# A nanobody against a bacterial glutathione S-transferase family protein

An aspartate stands out among the nonpolar side chains of a largely helical site on the target, a glutathione S-transferase family protein from Pseudomonadota. Every structure and binding effect described here is computed rather than measured.

Target sequence: MIDRRIEAEGFASVMEAIRNTVAGLKDCAIAGPHSYAQIQDLIARSKQRVANFYSDLEQSLKTSAYVAGKGFSVADITTLVTIDFAINAISMPIPETAEAVKTWYAKVAARPSSQA

Starting nanobody (VHH): EVQLVESGGGLVQAGGSLRLSCVASGIPLEYYAMAWYRQPPGNERDWVATIYSDSTFYADSVKGRFTVSRDNAKNTLYLQMNSLEPEDTATYYCWDYFNQIWGQGTLVTVSS

Structure prediction before any mutation:
Amino acid sequence: MIDRRIEAEGFASVMEAIRNTVAGLKDCAIAGPHSYAQIQDLIARSKQRVANFYSDLEQSLKTSAYVAGKGFSVADITTLVTIDFAINAISMPIPETAEAVKTWYAKVAARPSSQA
Amino acid sequence: EVQLVESGGGLVQAGGSLRLSCVASGIPLEYYAMAWYRQPPGNERDWVATIYSDSTFYADSVKGRFTVSRDNAKNTLYLQMNSLEPEDTATYYCWDYFNQIWGQGTLVTVSS
Repeated sequence: MIDRRIEAEGFASVMEAIRNTVAGLKDCAIAGPHSYAQIQDLIARSKQRVANFYSDLEQSLKTSAYVAGKGFSVADITTLVTIDFAINAISMPIPETAEAVKTWYAKVAARPSSQA
Repeated sequence: EVQLVESGGGLVQAGGSLRLSCVASGIPLEYYAMAWYRQPPGNERDWVATIYSDSTFYADSVKGRFTVSRDNAKNTLYLQMNSLEPEDTATYYCWDYFNQIWGQGTLVTVSS
């Protein structure tokens, strides 16, 4: 439960930053059937939330092997995707001081050899 | 608007194979992450497989039997299901991580 909140808040923060930044998402700043204009000033706050997400994730991973607990789960994949979006779309890589996140990221990213 | 439509479900005998498709329409962003989930009768939705970029990830219960792939030109996600077992019986849904949207689902029934 608690671990799922960090994952969910991180994803929301990253998506908010992306959806207000990317030109192709004009009038689609919020996912769904309705139109919402992009808000330039919101991007800075969204990035602050992303930084807080990295900090919260770091603290959680100091005492948990995986995002949702002791075992690998879909929560790790969602978090990996979230970080990848942050790196590639808004240029927010894992902070250099986030040693537990970096270790976890390397472990999870190396895990998924395609079976096909 | 983003819309996901699954197809390819049906009745199959244990040991058989099925290929599911999920056609996405809307914003065709070829590096977005997509996933398959399944909901067995009377149970919660369980993660099956995820594809993003060139990486694929699988739940332990399907590893080695299921393969997720996509055709970006057709904006279509696939799930190849081999060596099907009765416990694979479920409604299968595709999920788009970026847009946070589900398809309507396609039913797979595996008979013993």

Both chains are numbered sequentially, without an antibody numbering scheme. The aspartate is the target's Asp84, and all mutations are in the nanobody.

## CDR3 and the rings of CDR2

Round 1 makes F98L in CDR3, where Phe98 rests against target Met15, Ile18, Leu25 and Phe85. When it enters the starting design, predicted binding improves, and the mutation is kept. Leu98 trades those contacts for a hydrogen bond from its backbone to target Arg19, while binder Tyr31 reaches target Val22, Phe85 and Ala89. The smaller side chain may let the loops settle better.

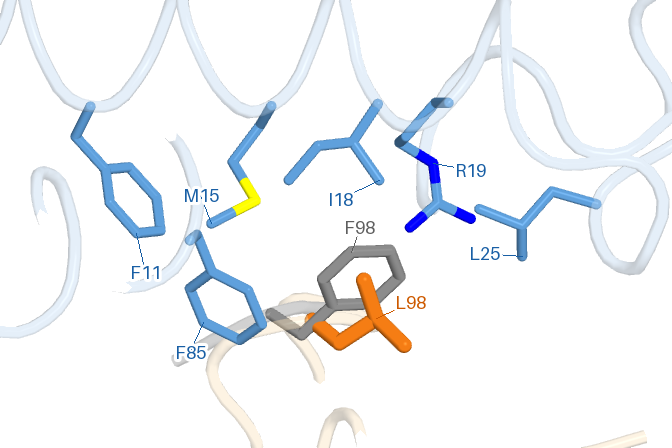
F98L is shown with the old side chain gray, the new one orange and target residues, including Met15, Arg19 and Phe85, blue. In every panel, a dashed line is a polar contact in that particular model; the text follows the consensus of the predictions, so the two can differ.

Round 2 makes Y52W in CDR2, where Tyr52 covers target Leu80, Val81 and Asp84 and hydrogen-bonds to the aspartate. Modeling suggests that the binder loses affinity, so Tyr52 stays. Tryptophan keeps the same contacts, which leaves the loss unexplained, though its bulk may fit less well.

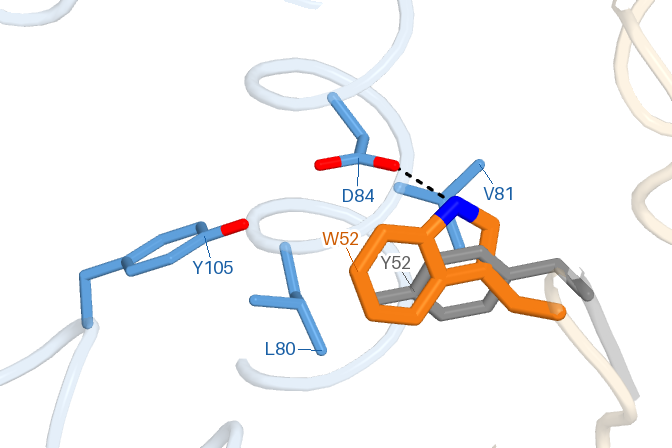
Y52W appears beside target Leu80, Val81, Asp84 and Tyr105.

Round 3 makes F57H in CDR2, where Phe57 touches target Ile77 and Leu80. The computed binding call is a gain, and the mutation is carried forward. His57 keeps both contacts and adds target Ala109, while the hydrogen bond to Asp84 passes from binder Tyr52 to Ser53. A smaller, more polar ring may suit this spot.

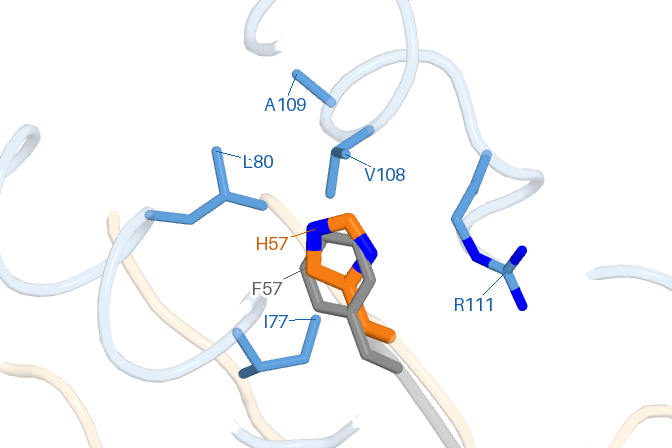
F57H sits among target residues including Ile77, Leu80 and Ala109.

## CDR1 and its neighboring loops

Round 4 combines Y31H+Y32R+Y52F. In CDR1, Tyr31 contacts target Val22 and Ala89, and Tyr32 grazes target Phe85; Tyr52 still covers the Leu80, Val81 and Asp84 patch. Predicted affinity is about unchanged, and the running best stands. Phe52 holds that patch, while His31 and Arg32 find no lasting partner. The lost CDR1 contacts seem to matter little here, unless the mutations offset one another.

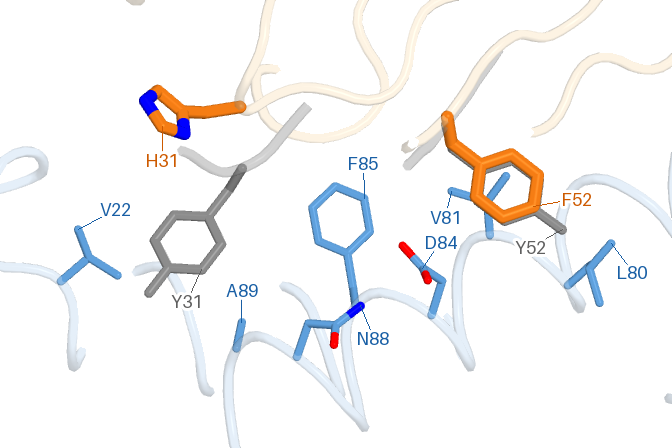
Y52F and Y31H are drawn with target residues including Val22, Leu80, Asp84 and Ala89.

Round 5 combines A33W+Y97W+Q100W. Ala33 of CDR1 meets target Val81 and Phe85; in CDR3, Tyr97 meets target Phe11 and Val81, and Gln100 meets target Phe11 and Ala31. For predicted binding, the set is very harmful and is dropped. No reliable bound arrangement emerges. The tryptophans may overcrowd the interface, but this round cannot single one out.

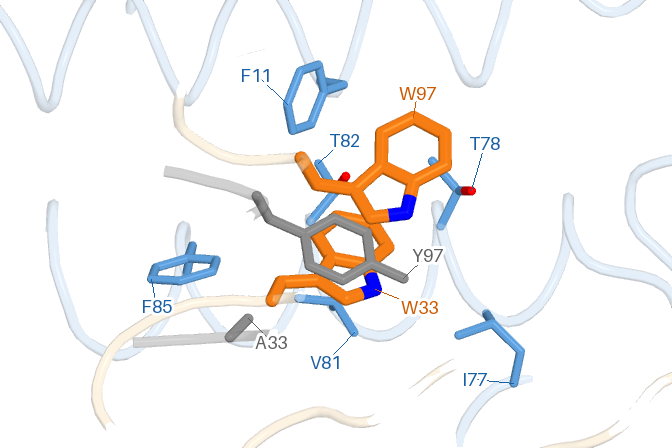
Y97W and A33W appear with target residues including Phe11, Val81 and Phe85.

Round 6 makes L29I in CDR1, where Leu29 has no stable target contact. When it is introduced, modeled binding declines sharply, so Leu29 stays. Ile29 also finds no partner, but the nanobody shifts, and its Tyr31, Ala33 and Ser53 lose their links to target Ala89, Val81 and Asp84, respectively. Branching closer to the backbone may reshape the loop.

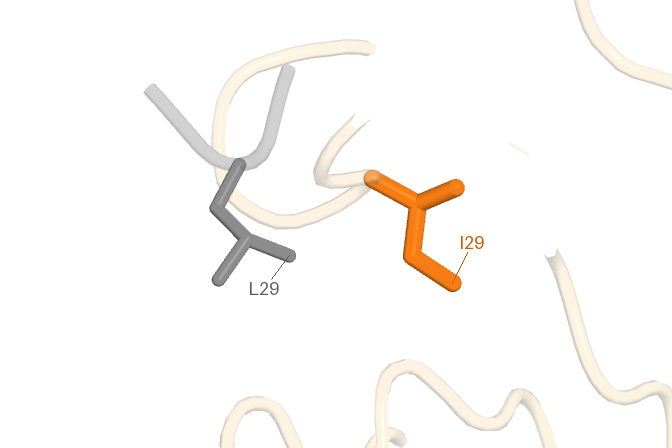
L29I is shown with the old binder laid onto the new pose.

Round 7 combines Y31I+Y52F+T56N. Tyr31 touches target Val22 and Ala89, Tyr52 covers the Asp84 patch, and Thr56 of CDR2 brushes target Ser113. Modeling suggests that the binder gains affinity, and all three mutations join the running best. Phe52 keeps the patch and Asn56 settles against Ser113. Ile31 has no steady partner, but binder Pro28 now meets target Leu25, and binder Leu29 meets target Gly24 and Leu25. This reseating of CDR1 may outweigh the contacts lost from binder Ala33 to Val81 and from Ser53 to Asp84.

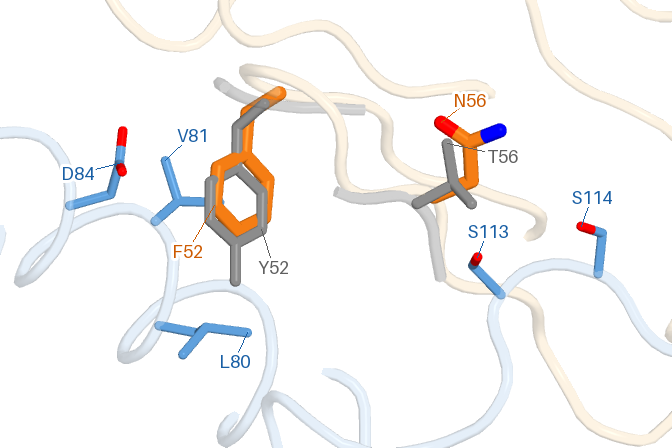
Y52F and T56N lie near target Leu80, Val81, Asp84, Ser113 and Ser114.

Round 8 makes the reversion N56T, where Asn56 leans on target Ser113. The computed binding call is essentially no change, and Asn56 stays. Threonine only skims target Ser113, Ser114 and Gln115. The previous gain therefore probably comes from Y31I, Y52F or both.

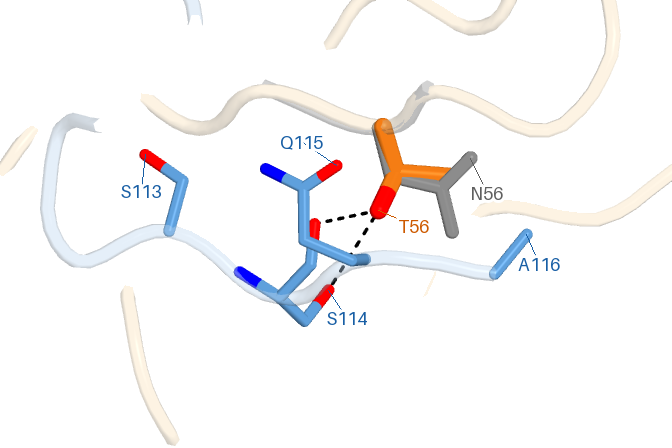
N56T is drawn beside target Ser113 through Ala116.

## The loops facing target Arg19, Leu25 and Phe85

Round 9 makes L98D, where the Leu98 backbone hydrogen-bonds to target Arg19. Predicted affinity is greatly reduced, and Leu98 stays. Asp98 keeps that bond but forms no salt bridge with the arginine, and CDR1 loses part of its hold on target Gly24 and Leu25. A charge beside the target's nonpolar Met15, Ile18 and Phe85 is probably costly to strip of water.

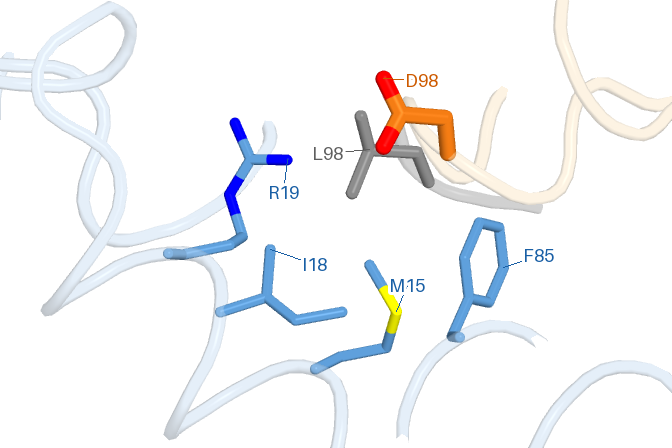
L98D appears with target Met15, Ile18, Arg19 and Phe85.

Round 10 makes Y32L, where Tyr32 now lies against target Asp84 and Phe85 and hydrogen-bonds to the aspartate. For modeled binding, the mutation is harmful and is dropped. Leu32 makes no lasting contact, although binder Ser53 regains its bond to Asp84. The ring and hydroxyl seem to matter once engaged, which may explain why replacing the barely engaged Tyr32 is tolerated in round 4.

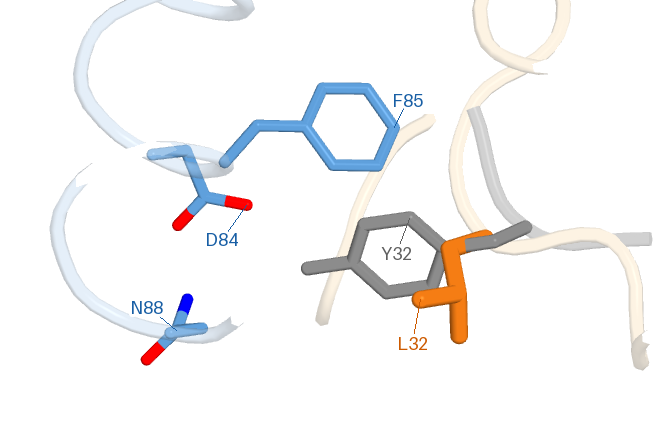
Y32L is shown near target Asp84, Phe85 and Asn88.

Round 11 makes A33Y, where Ala33 touches target Phe85. When it enters the running best, predicted binding declines, so Ala33 stays. Tyr33 reaches target Val81, Asp84 and Phe85, but binder Tyr32 loses its hold on Asp84, hydrogen bond included. The larger residue appears to displace a useful neighbor.

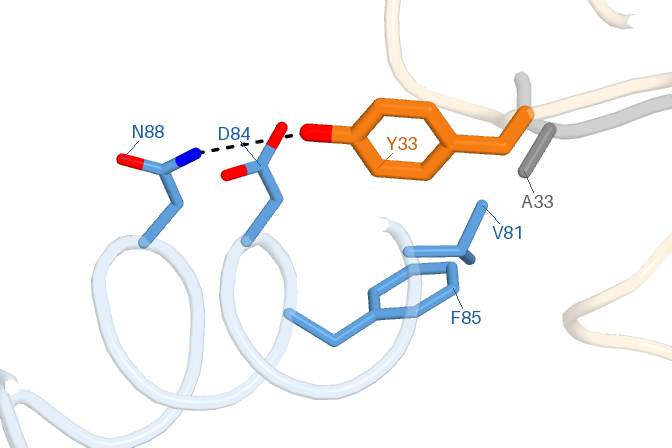
A33Y faces target Val81, Asp84, Phe85 and Asn88.

Round 12 makes N99Y in CDR3, where Asn99 grazes target Arg19 and Ala31. Modeling suggests that the binder roughly retains its affinity, and the mutation is not adopted. Tyr99 only brushes those residues and target Leu25. Binder Leu98 gains contact with Leu25 as Pro28 loses it, so small changes may cancel.

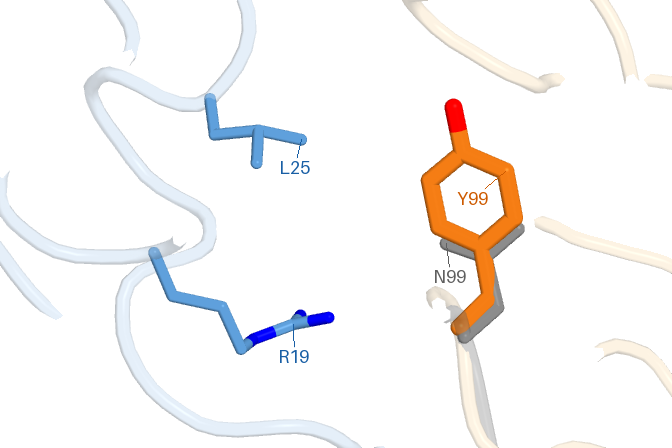
N99Y is drawn with target Arg19 and Leu25.

Round 13 makes I31H, where Ile31 has no persistent target contact. The computed binding call is a loss, and Ile31 stays. His31 is equally unengaged, but binder Pro28 and Leu29 let go of target Gly24 and Leu25. Isoleucine probably helps indirectly by positioning CDR1, consistent with those contacts also being absent with His31 in round 4.

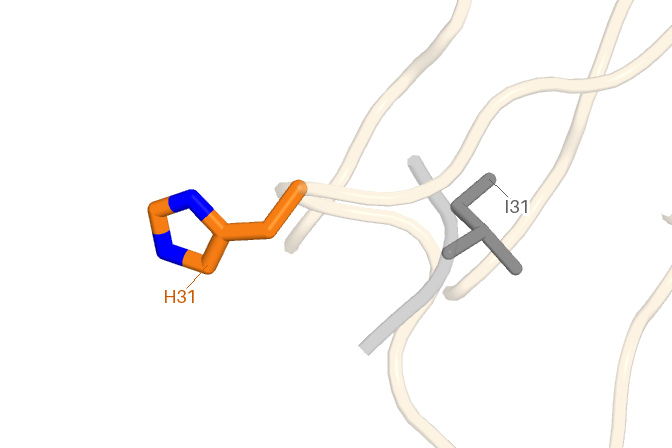
I31H is shown with the old binder superimposed on the new pose.

Round 14 makes the reversion L98F, at the leucine whose backbone bonds to target Arg19. Predicted affinity is reduced, and Leu98 stays. Phe98 touches target Met15, Ile18, Arg19, Leu25 and Phe85, but the hydrogen bond disappears and binder Leu29 leaves target Gly24. As in round 1, loop placement seems to count for more than broad contact.

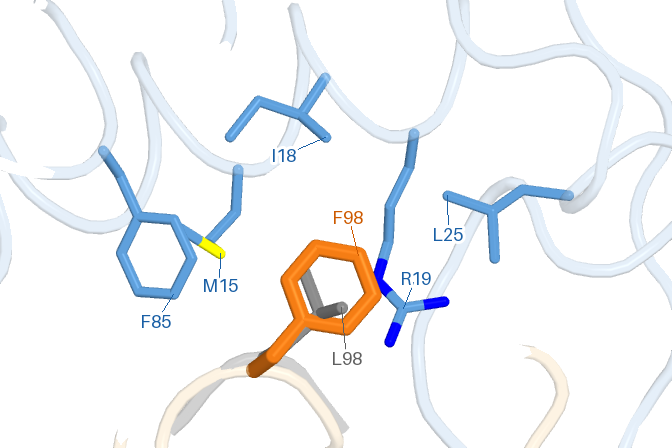
L98F sits among target Met15, Ile18, Arg19, Leu25 and Phe85.

## The target's Asp84 helix and Ser113 loop

Round 15 combines A33L+F52L+L98A. Ala33 touches target Phe85, Phe52 covers the Asp84 patch, and Leu98 bonds to target Arg19. For predicted binding, the set is severely harmful and is discarded. The complex is too uncertain for contacts to explain why. Crowding at position 33 and lost nonpolar surface at 52 or 98 are all plausible.

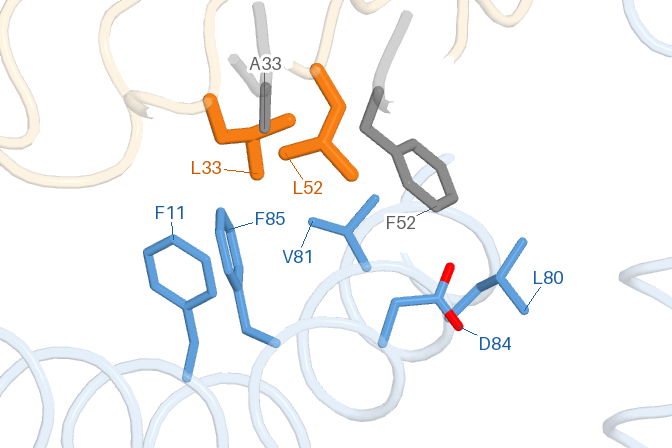
F52L and A33L appear with target residues including Leu80, Val81, Asp84 and Phe85.

Round 16 combines F52R+H57L+Y97L. Phe52 covers the Asp84 patch, His57 touches target Ile77 and Leu80, and Tyr97 touches target Phe11 and Val81. When the set is introduced, modeled binding declines steeply, and the running best stands. Arg52 forms a salt bridge with Asp84 and a hydrogen bond to target Tyr105, but leaves Val81, and binder Tyr32 loses Asp84. Leu57 keeps only Ile77, while Leu97 keeps its partners. Arginine may compete with Tyr32, though no mutation is isolated here.

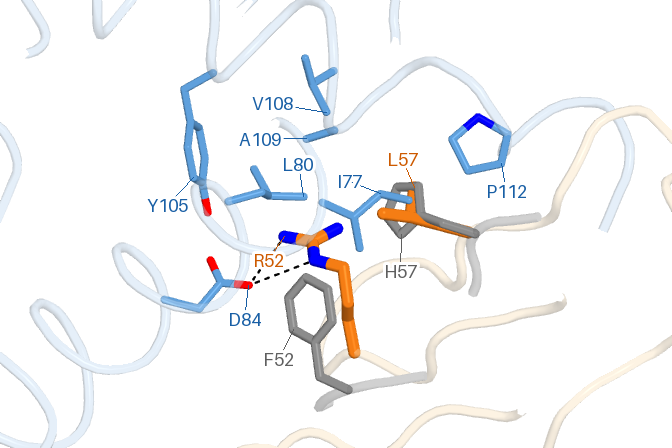
F52R and H57L are drawn with target residues including Ile77, Leu80, Asp84 and Tyr105.

Round 17 makes A33W alone, at the alanine touching target Phe85. Modeling suggests a large loss of affinity, and Ala33 stays. Trp33 contacts target Val81, Asp84 and Phe85 and hydrogen-bonds to the aspartate, which binder Tyr32 again gives up. Bulk here appears disruptive and may account for part of the round 5 result.

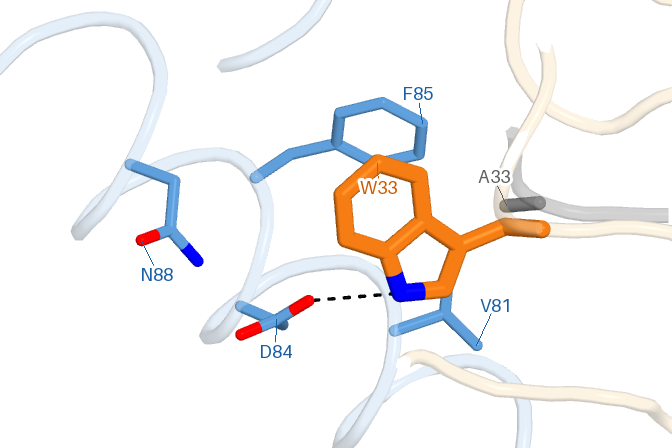
A33W lies beside target Val81, Asp84, Phe85 and Asn88.

Round 18 makes Y58S in CDR2, where Tyr58 rests on target Ser113. The computed binding call is about even, and Tyr58 stays. Ser58 touches target Ser114 instead, and binder Tyr32 loses its close packing with Asp84 but keeps the hydrogen bond. The ring at position 58 seems dispensable.

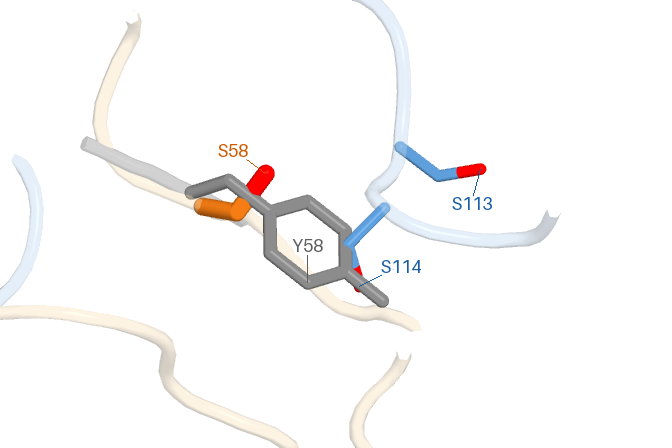
Y58S is shown next to target Ser113 and Ser114.

## The whole interface

The overall best is the round 7 design, carrying Y31I+Y52F+T56N+F57H+F98L. Its predicted binding is far better than that of the start, and its interface is modeled with confidence.

Final nanobody: EVQLVESGGGLVQAGGSLRLSCVASGIPLEIYAMAWYRQPPGNERDWVATIFSDSNHYADSVKGRFTVSRDNAKNTLYLQMNSLEPEDTATYYCWDYLNQIWGQGTLVTVSS

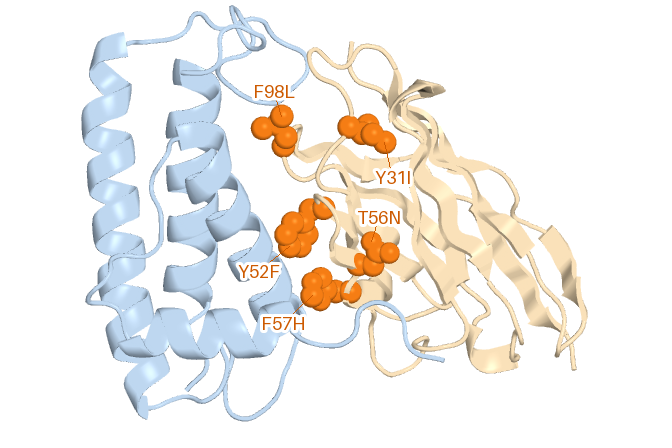
The final complex has the target pale blue, the binder pale orange and the side chains that differ from the start as orange spheres.

The predictions favor rings of moderate size along the target helix from Ile77 to Phe85. On the binder, that means Tyr32 hydrogen-bonding to target Asp84, Phe52 over target Leu80 and Val81, His57 by target Ile77, and a small Ala33 that leaves Tyr32 room. They also favor Leu98, with its backbone bonded to target Arg19, and Leu29 with Ile31, which appear to seat CDR1 against target Gly24 and Leu25.

Binder Trp47 and Thr50 contact target Ile77, Tyr97 and Gln100 contact target Phe11, and Asp60 forms a salt bridge with target Arg111, but none is tested alone. Binder positions 56, 58 and 99 tolerate the substitutions tried.

The predictions disfavor bulk at binder position 33, isoleucine at 29, histidine at 31, leucine at 32, tryptophan at 52, and phenylalanine or aspartate at 98. They also weigh against new contacts with target Asp84 that come at the expense of the binder's Tyr32.